# Editing a nanobody against the thioesterase YigI

The target is the medium/long-chain acyl-CoA thioesterase YigI from the Terrabacteria group.

Target sequence: MSIERERLLQLLHRPRFHQFLGLQLEEAKEGYVKLRLPYRDDFLGDEGGTYIHGGVIASLIDVAGDFALITVYGRGLPTVDLRIDYLRPAQKGDLFAEAAVVKGGRTLGVADITVTNGAGKKIAVGRGLYSTAGT

Starting nanobody, numbered sequentially along the chain: EVQLVESGGGLVQPGGSLRLSCAASGFDDDVGRMSWVRQAPGKGLEWVSYIGVDSTFINYADSVKGRFTISRDNSKNTLYLQMNSLRAEDTASYYCARRDYSSGGPYVWGQGTLVTVSS

Folding the sequences together gives this model.
Amino acid sequence: MSIERERLLQLLHRPRFHQFLGLQLEEAKEGYVKLRLPYRDDFLGDEGGTYIHGGVIASLIDVAGDFALITVYGRGLPTVDLRIDYLRPAQKGDLFAEAAVVKGGRTLGVADITVTNGAGKKIAVGRGLYSTAGT
Amino acid sequence: EVQLVESGGGLVQPGGSLRLSCAASGFDDDVGRMSWVRQAPGKGLEWVSYIGVDSTFINYADSVKGRFTISRDNSKNTLYLQMNSLRAEDTASYYCARRDYSSGGPYVWGQGTLVTVSS
Repeated sequence: MSIERERLLQLLHRPRFHQFLGLQLEEAKEGYVKLRLPYRDDFLGDEGGTYIHGGVIASLIDVAGDFALITVYGRGLPTVDLRIDYLRPAQKGDLFAEAAVVKGGRTLGVADITVTNGAGKKIAVGRGLYSTAGT
Repeated sequence: EVQLVESGGGLVQPGGSLRLSCAASGFDDDVGRMSWVRQAPGKGLEWVSYIGVDSTFINYADSVKGRFTISRDNSKNTLYLQMNSLRAEDTASYYCARRDYSSGGPYVWGQGTLVTVSS
């Protein structure tokens, strides 16, 4: 395991909220990460227990976008804005977020994120803006 | 247009030192992770070192660790490679490389600068 991957894992697993989500690092390279959100019943958004809550999906998108930029900047970056299009209801099961850097700025970084289910169907797409100020 | 321009190569005796520079210009991304890559005569590409935007995620090939130091000055959009204790096997063309994130992330390469280590 490279020193870079070890640092990414420390950054991913240190926040208690990421531990609550159970986030796993599937893949990382310069300007790109793939995260897995392992399914739990706690993530269901309706009392009938059918679909994963949109807020959980938004949380996955936010972290994935941040981590794509971390591979370039080397530190966690505060979120400035998220735009999310929910394209398909997320049935029970693991979700995967692939995030790629769109722009590395001195004050703002931009990432695009795609969320898929275990069958590869697109669940949501997002764009995150993160503060890179202090660079 | 997007450009990476290397400089600082030359002829040096074994045990000597050189400092390479790479000036970046024209990128829509003001900053990005940067690399030094070298190609020895008749050989393939070898990733020598890379450095993150905040001078983090620094990595070196085992062949240069302890002898080469990568650094950057973001105010000048410039990447550096300090090469000490040079050996004949360090003879290569040295390239600066950076991804263009706004164009889908292909690597952009400079023209290279030749380093020759010979007695």

All structures and outcomes here are predictions from a structural model, plausible but never checked by measurement.

## Trial 1: G52->M/D54->T

With the starting nanobody as the reference, what do G52->M/D54->T in CDR2 do?

Prediction: They are expected to help, and the variant becomes the reference. Glycine only grazes target V72, whereas methionine lies against target E4 and T71 through G74. T54 gives up aspartate's salt bridge to target R75 and hydrogen bond to T135, but bonds to the backbone of target Y73. A closer-fitting loop may outweigh the lost charge pair, though neither edit can be credited alone.

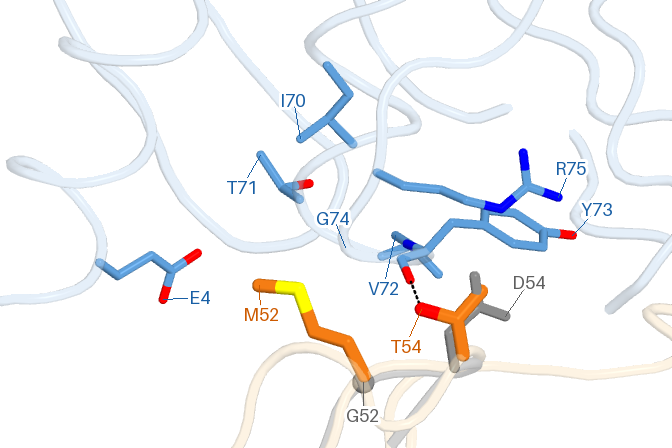
D54->T and G52->M beside target E4 and I70 through R75, with old side chains gray, new ones orange and target residues blue. Each close-up shows one of several predicted models, with close polar atoms joined by dashes; the discussion ignores those that don't recur across predictions.

## Trial 2: V31->A/T56->F

What if CDR1 loses bulk and CDR2 gains a ring, through V31->A/T56->F?

Prediction: The variant falls far behind, with no reliable placement on the target. In the reference, V31 rests against target Y73 and R106, and T56 hydrogen-bonds to the backbone of target G74. Alanine offers less surface and phenylalanine has no hydroxyl, so either could be responsible.

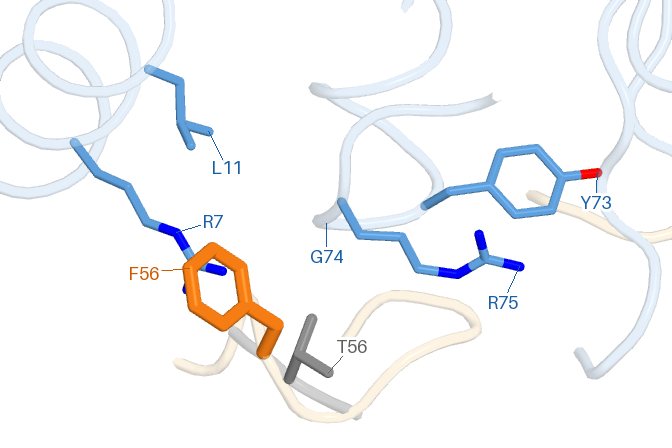
T56->F laid onto the earlier pose, near target R7, Y73, G74 and R75.

## Trial 3: R33->S/R99->E/S102->G

Can the binder trade away arginines in CDR1 and CDR3 with R33->S/R99->E/S102->G?

Prediction: It becomes a much poorer predicted binder, and the model cannot settle on a complex. R33 forms salt bridges with target E4 and E30, R99 bonds to the E30 backbone, and S102 only brushes target V102. Removing positive charge and adding negative charge beside these glutamates is the likely problem.

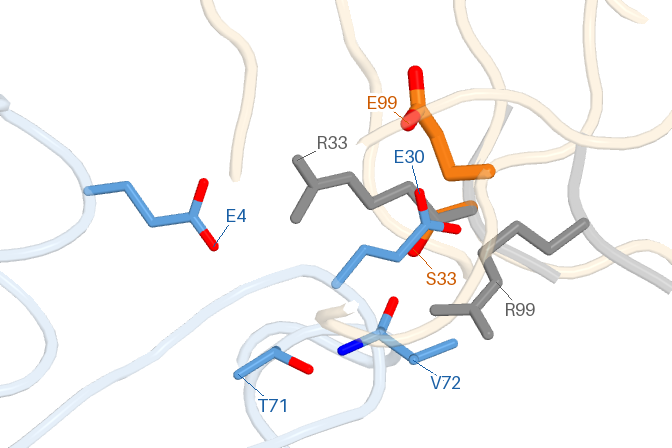
R33->S and R99->E laid onto the earlier pose, with target E4, E30, T71 and V72.

## Trial 4: Y50->K/R99->Y

How do Y50->K/R99->Y fare, moving a positive charge from CDR3 to CDR2?

Prediction: They are expected to hurt badly, leaving the docking uncertain. Lysine could in principle pair with target E4, but may not reproduce the hydrogen bond Y50 makes there. Target E30 also loses its neighbouring R99.

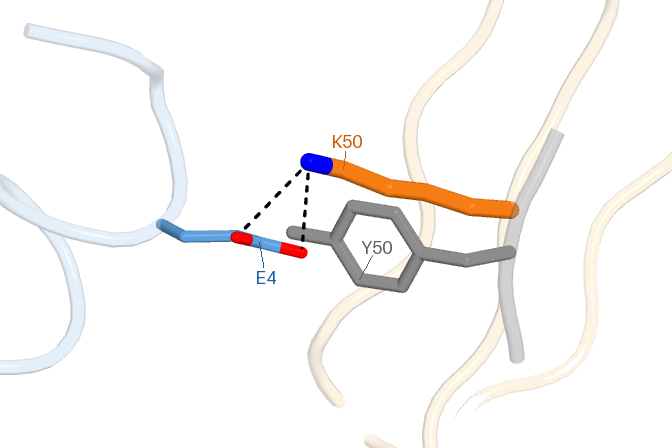
Y50->K beside target E4.

## Trial 5: T56->P

Does CDR2 accept a proline, T56->P?

Prediction: Predicted affinity is much lower, and no dependable pose emerges. Proline lacks the hydroxyl that T56 offers to the backbone of target G74. Its ring also restricts the binder's backbone, which may distort the loop.

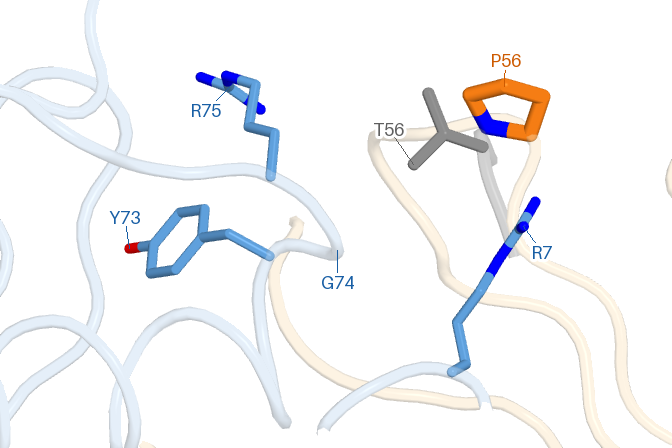
T56->P near target R7, Y73, G74 and R75.

## Trial 6: M52->V/Y101->H/Y107->K

What follows from M52->V in CDR2 together with Y101->H/Y107->K in CDR3?

Prediction: This design comes out far behind. V52 keeps only target V72 from methionine's broad footprint. H101 still bonds to target E30 but loses target V101, while K107 finds no lasting partner where tyrosine bonded to E30. CDR1 also loses contacts with target G104 and R106, so the cost may be spread across the loops.

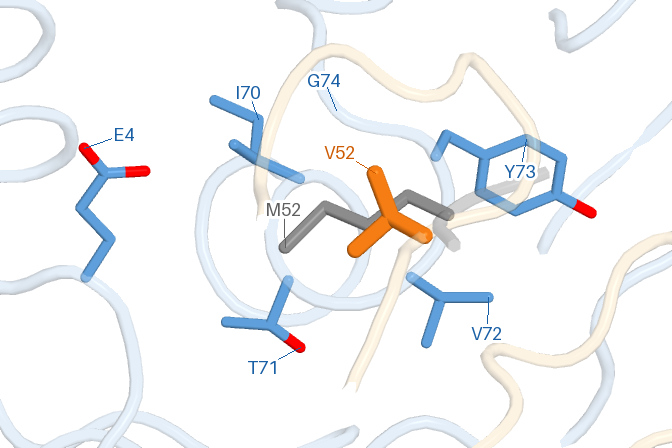
M52->V beside target E4 and I70 through G74.

## Trial 7: G32->Y/M52->G/F57->W

Suppose bulk is redistributed across CDR1 and CDR2 by G32->Y/M52->G/F57->W: what then?

Prediction: Predicted affinity drops steeply, and the binder has no convincing position. Glycine removes the side chain that spans target T71 through G74. Larger rings arrive at position 32, near target V72, and at 57, by target I3, E4 and R7. Without a pose, the culprit cannot be identified.

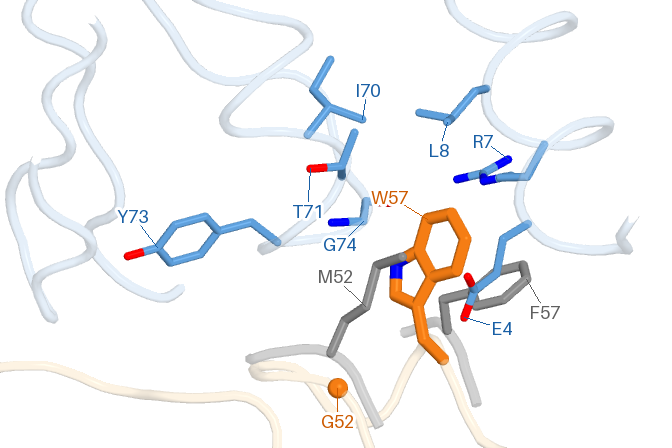
F57->W and M52->G with target E4, R7, L8, T71, Y73 and G74.

## Trial 8: R33->M/M52->G/F57->W

And if those CDR2 edits accompany a different CDR1 edit, as R33->M/M52->G/F57->W?

Prediction: The result is a poorer predicted binder. M33 touches target I3, E30 and V72 but cannot form arginine's salt bridges, and G52 hardly meets the target. W57 reaches target L8 and L11, yet this added hydrophobic contact apparently fails to repay the losses.

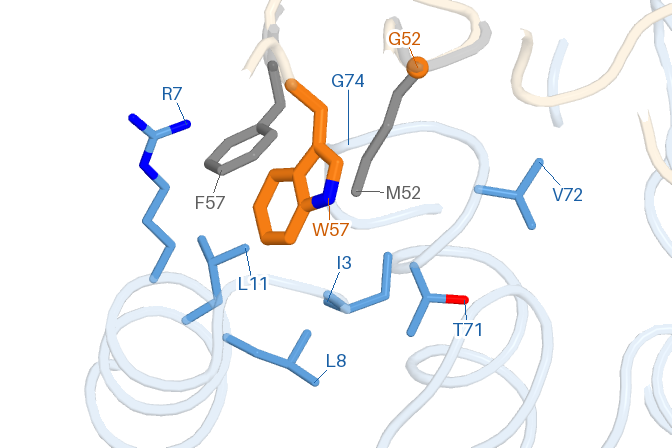
F57->W and M52->G with target I3, R7, L8, L11, V72 and G74.

## Trial 9: Y107->H

Can one polar ring stand in for another in CDR3, Y107->H?

Prediction: The swap is expected to hurt greatly, and the modelled complex becomes unreliable. Y107 lies against target E30 and hydrogen-bonds to it. Histidine is shorter and may not reach, which would also fit the lysine in trial 6: being polar seems insufficient without the right shape.

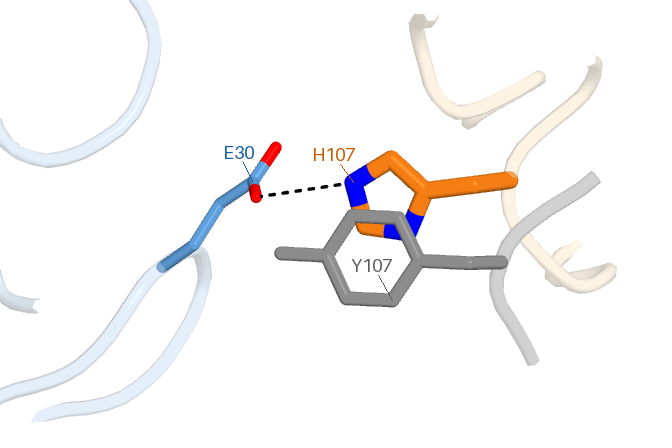
Y107->H beside target E30.

## Trial 10: M52->S

What happens when a small polar side chain enters CDR2 through M52->S?

Prediction: Predicted affinity is about the same, and the reference stays. Serine gives up most of methionine's contacts but hydrogen-bonds to the backbone of target Y73, while binder F57 picks up target L8, I70 and G74. These gains may compensate, so bulk at 52 does not appear essential.

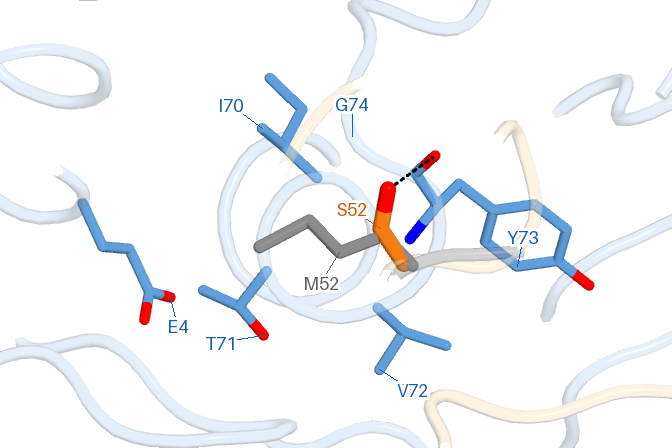
M52->S beside target E4 and I70 through G74.

## Trial 11: Y50->N/N59->S

How does the binder respond to shorter side chains in CDR2, Y50->N/N59->S?

Prediction: It falls far behind, with no trustworthy binding pose. N59 only skims target I3, so suspicion falls on Y50, whose hydrogen bond to target E4 is probably beyond asparagine's reach. Trial 4 agrees, although neither trial changes Y50 alone.

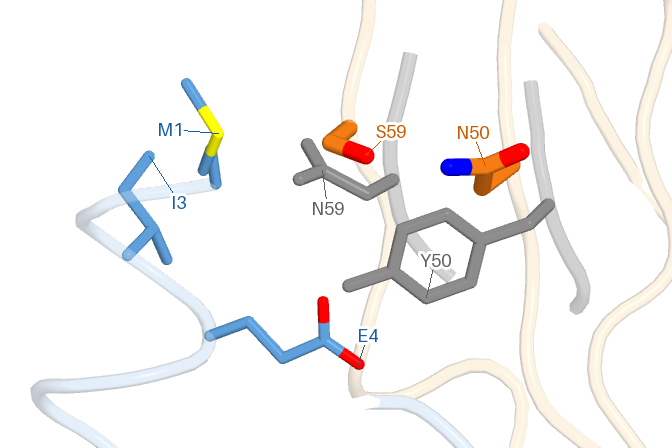
Y50->N and N59->S near target M1, I3 and E4.

## Trial 12: D29->Y/F57->L

What comes of adding a ring in CDR1 and removing one in CDR2, D29->Y/F57->L?

Prediction: This is a much poorer predicted binder, and its pose shifts. D29 touches target K103 and bonds to the G104 backbone, whereas tyrosine sits against target G105 and R106. L57 keeps target R7 but loses I3 and E4. Binder R33 also loses its bond to target T71, and the new CDR1 contacts seem not to compensate.

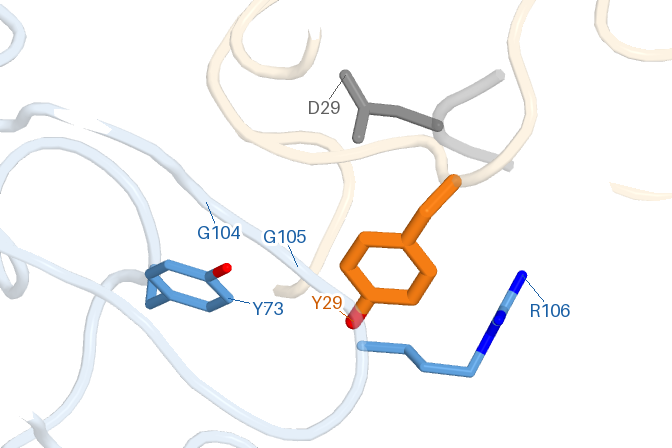
D29->Y near target Y73 and G104 through R106, with the old binder laid onto the new pose.

## Trial 13: T56->S

Does removing a methyl group in CDR2, T56->S, matter?

Prediction: The variant comes out ahead and becomes the reference. Serine keeps the hydrogen bond to the backbone of target G74, although the binder's backbone bond to target R7 disappears. The contacts do not explain the gain. A small hydroxyl side chain may simply fit best, consistent with the proline and phenylalanine variants.

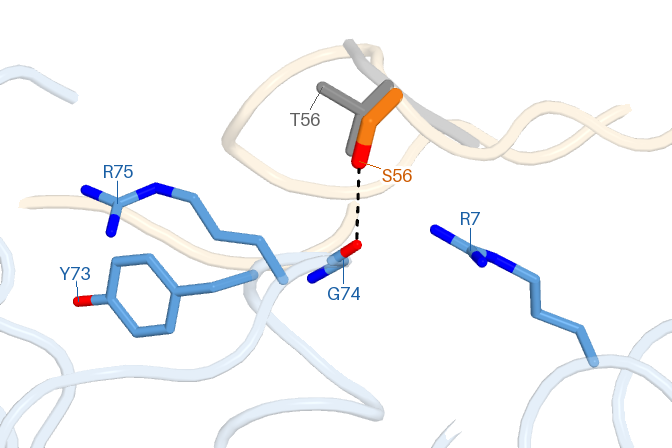
T56->S near target R7, Y73, G74 and R75.

## Trial 14: G32->F

What does an aromatic ring in CDR1, G32->F, do on its own?

Prediction: It is expected to hurt. Glycine scarcely reaches target V72, while phenylalanine presses against both V72 and E30, and binder Y107 loses its close fit with E30. The ring may crowd that glutamate without offering it a hydrogen bond.

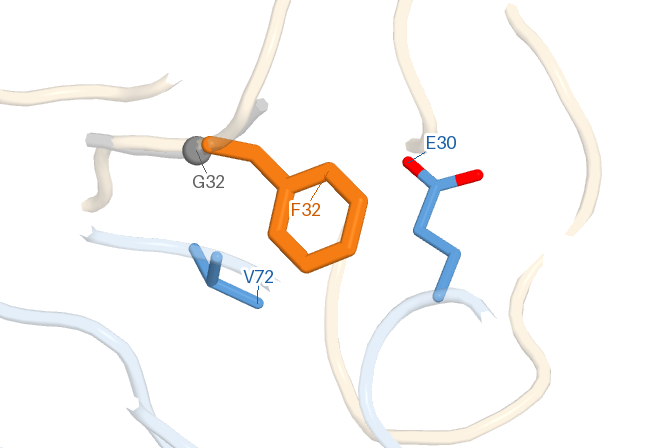
G32->F beside target E30 and V72.

## Trial 15: D29->W/V31->L/V53->E

How do larger CDR1 residues and a CDR2 acid fare in D29->W/V31->L/V53->E?

Prediction: Predicted affinity is far lower. W29 and L31 make only glancing contacts, losing the bonds to target G104. E53 gains a salt bridge to target R75 but loses valine's hold on target V72 and Y73, and binder T54 no longer bonds to Y73. A new charge pair seems a poor substitute for these backbone hydrogen bonds.

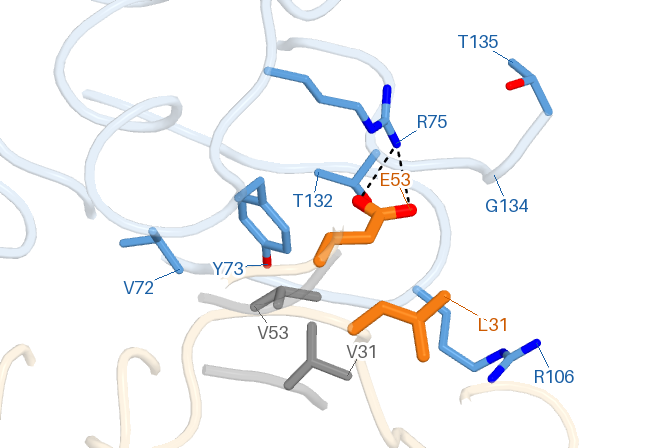
V53->E and V31->L with target V72, Y73, R75, R106 and T135.

## Trial 16: G32->Y/D100->S/Y101->H

What results from G32->Y in CDR1 with D100->S/Y101->H in CDR3?

Prediction: This is a better predicted binder and becomes the reference. Y32 lies against target E30 and V72 and, unlike phenylalanine, hydrogen-bonds to E30. H101 abandons tyrosine's contacts there, and position 100 has no stable partner before or after. Binder R99 takes over the E30 salt bridge from R33, while binder S102 and S103 reach target G104 and V102.

Y32 may be taking over from Y101, with the loss of D100's charge freeing R99. G32->Y and Y101->H each appear in earlier losing combinations, so the credit belongs to the set.

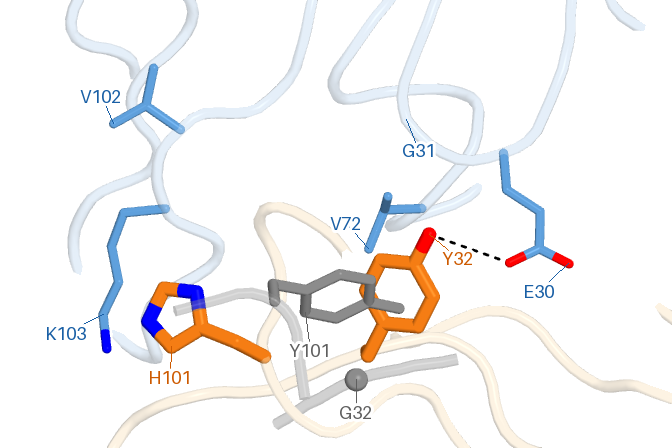
Y101->H and G32->Y near target E30, V72, V102 and K103, with the old binder laid onto the new pose.

## Trial 17: M52->H

Can a polar ring replace methionine in CDR2, M52->H?

Prediction: The design comes out far behind. Histidine still covers target T71 through G74 and bonds to the T71 backbone, but loses target E4. Binder Y32 loses its bond to target E30, and D29 its backbone bond to target R106. Perhaps a rigid ring displaces the binder where flexible methionine or small serine fits.

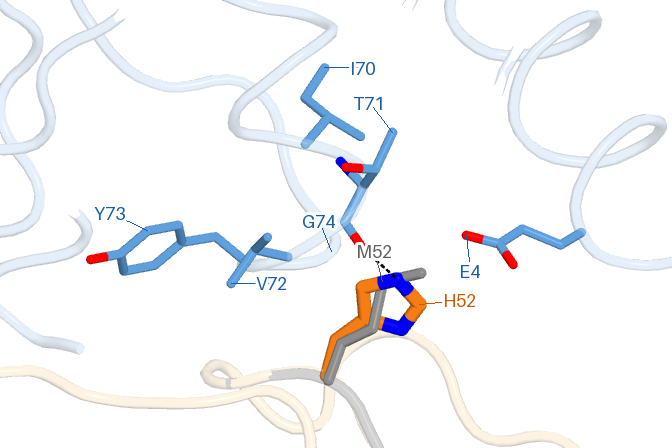
M52->H beside target E4 and I70 through G74.

## The overall best design

The design from trial 16 is the best, carrying G32->Y/G52->M/D54->T/T56->S/D100->S/Y101->H. It is a far better predicted binder than the start, and its interface is modelled with confidence.

Final sequence: EVQLVESGGGLVQPGGSLRLSCAASGFDDDVYRMSWVRQAPGKGLEWVSYIMVTSSFINYADSVKGRFTISRDNSKNTLYLQMNSLRAEDTASYYCARRSHSSGGPYVWGQGTLVTVSS

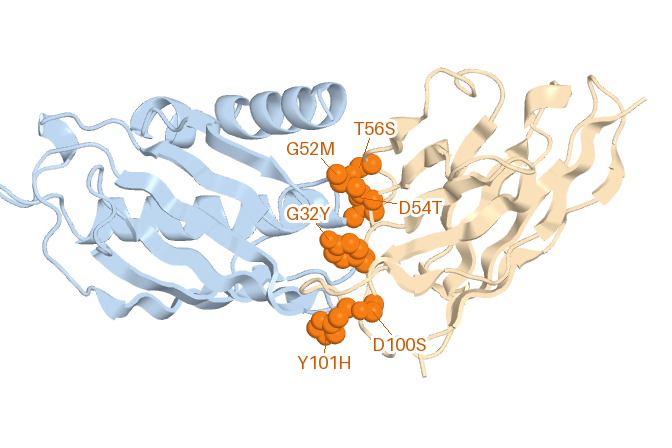
The whole final complex, with the target pale blue, the binder pale orange and side chains that differ from the start as orange spheres.

## What this target wants

Around target E4 and E30, the predictions favor positive charge and tyrosine hydroxyls. Binder R33 and Y50 serve E4, while R99, Y107 and Y32 serve E30, the last alongside S100 and H101.

Along target T71 through R75, they favor a CDR2 that fits closely and hydrogen-bonds to the target's backbone: methionine or serine at 52, valine at 53, threonine at 54 and serine at 56. Binder F57 covers target I3, E4 and R7.

At target K103 through R106, the favored design pairs binder D29 and D30 with K103 and keeps the compact V31 against target Y73 and R106. Framework N74 and N77 also bond to R106.

The clearest things to avoid, each predicted to hurt alone, are proline at 56, histidine at 52 or 107, and phenylalanine at 32. Combined edits also argue, less directly, against removing R33, Y50 or R99, putting rings at 29, or trading backbone hydrogen bonds for a salt bridge to target R75.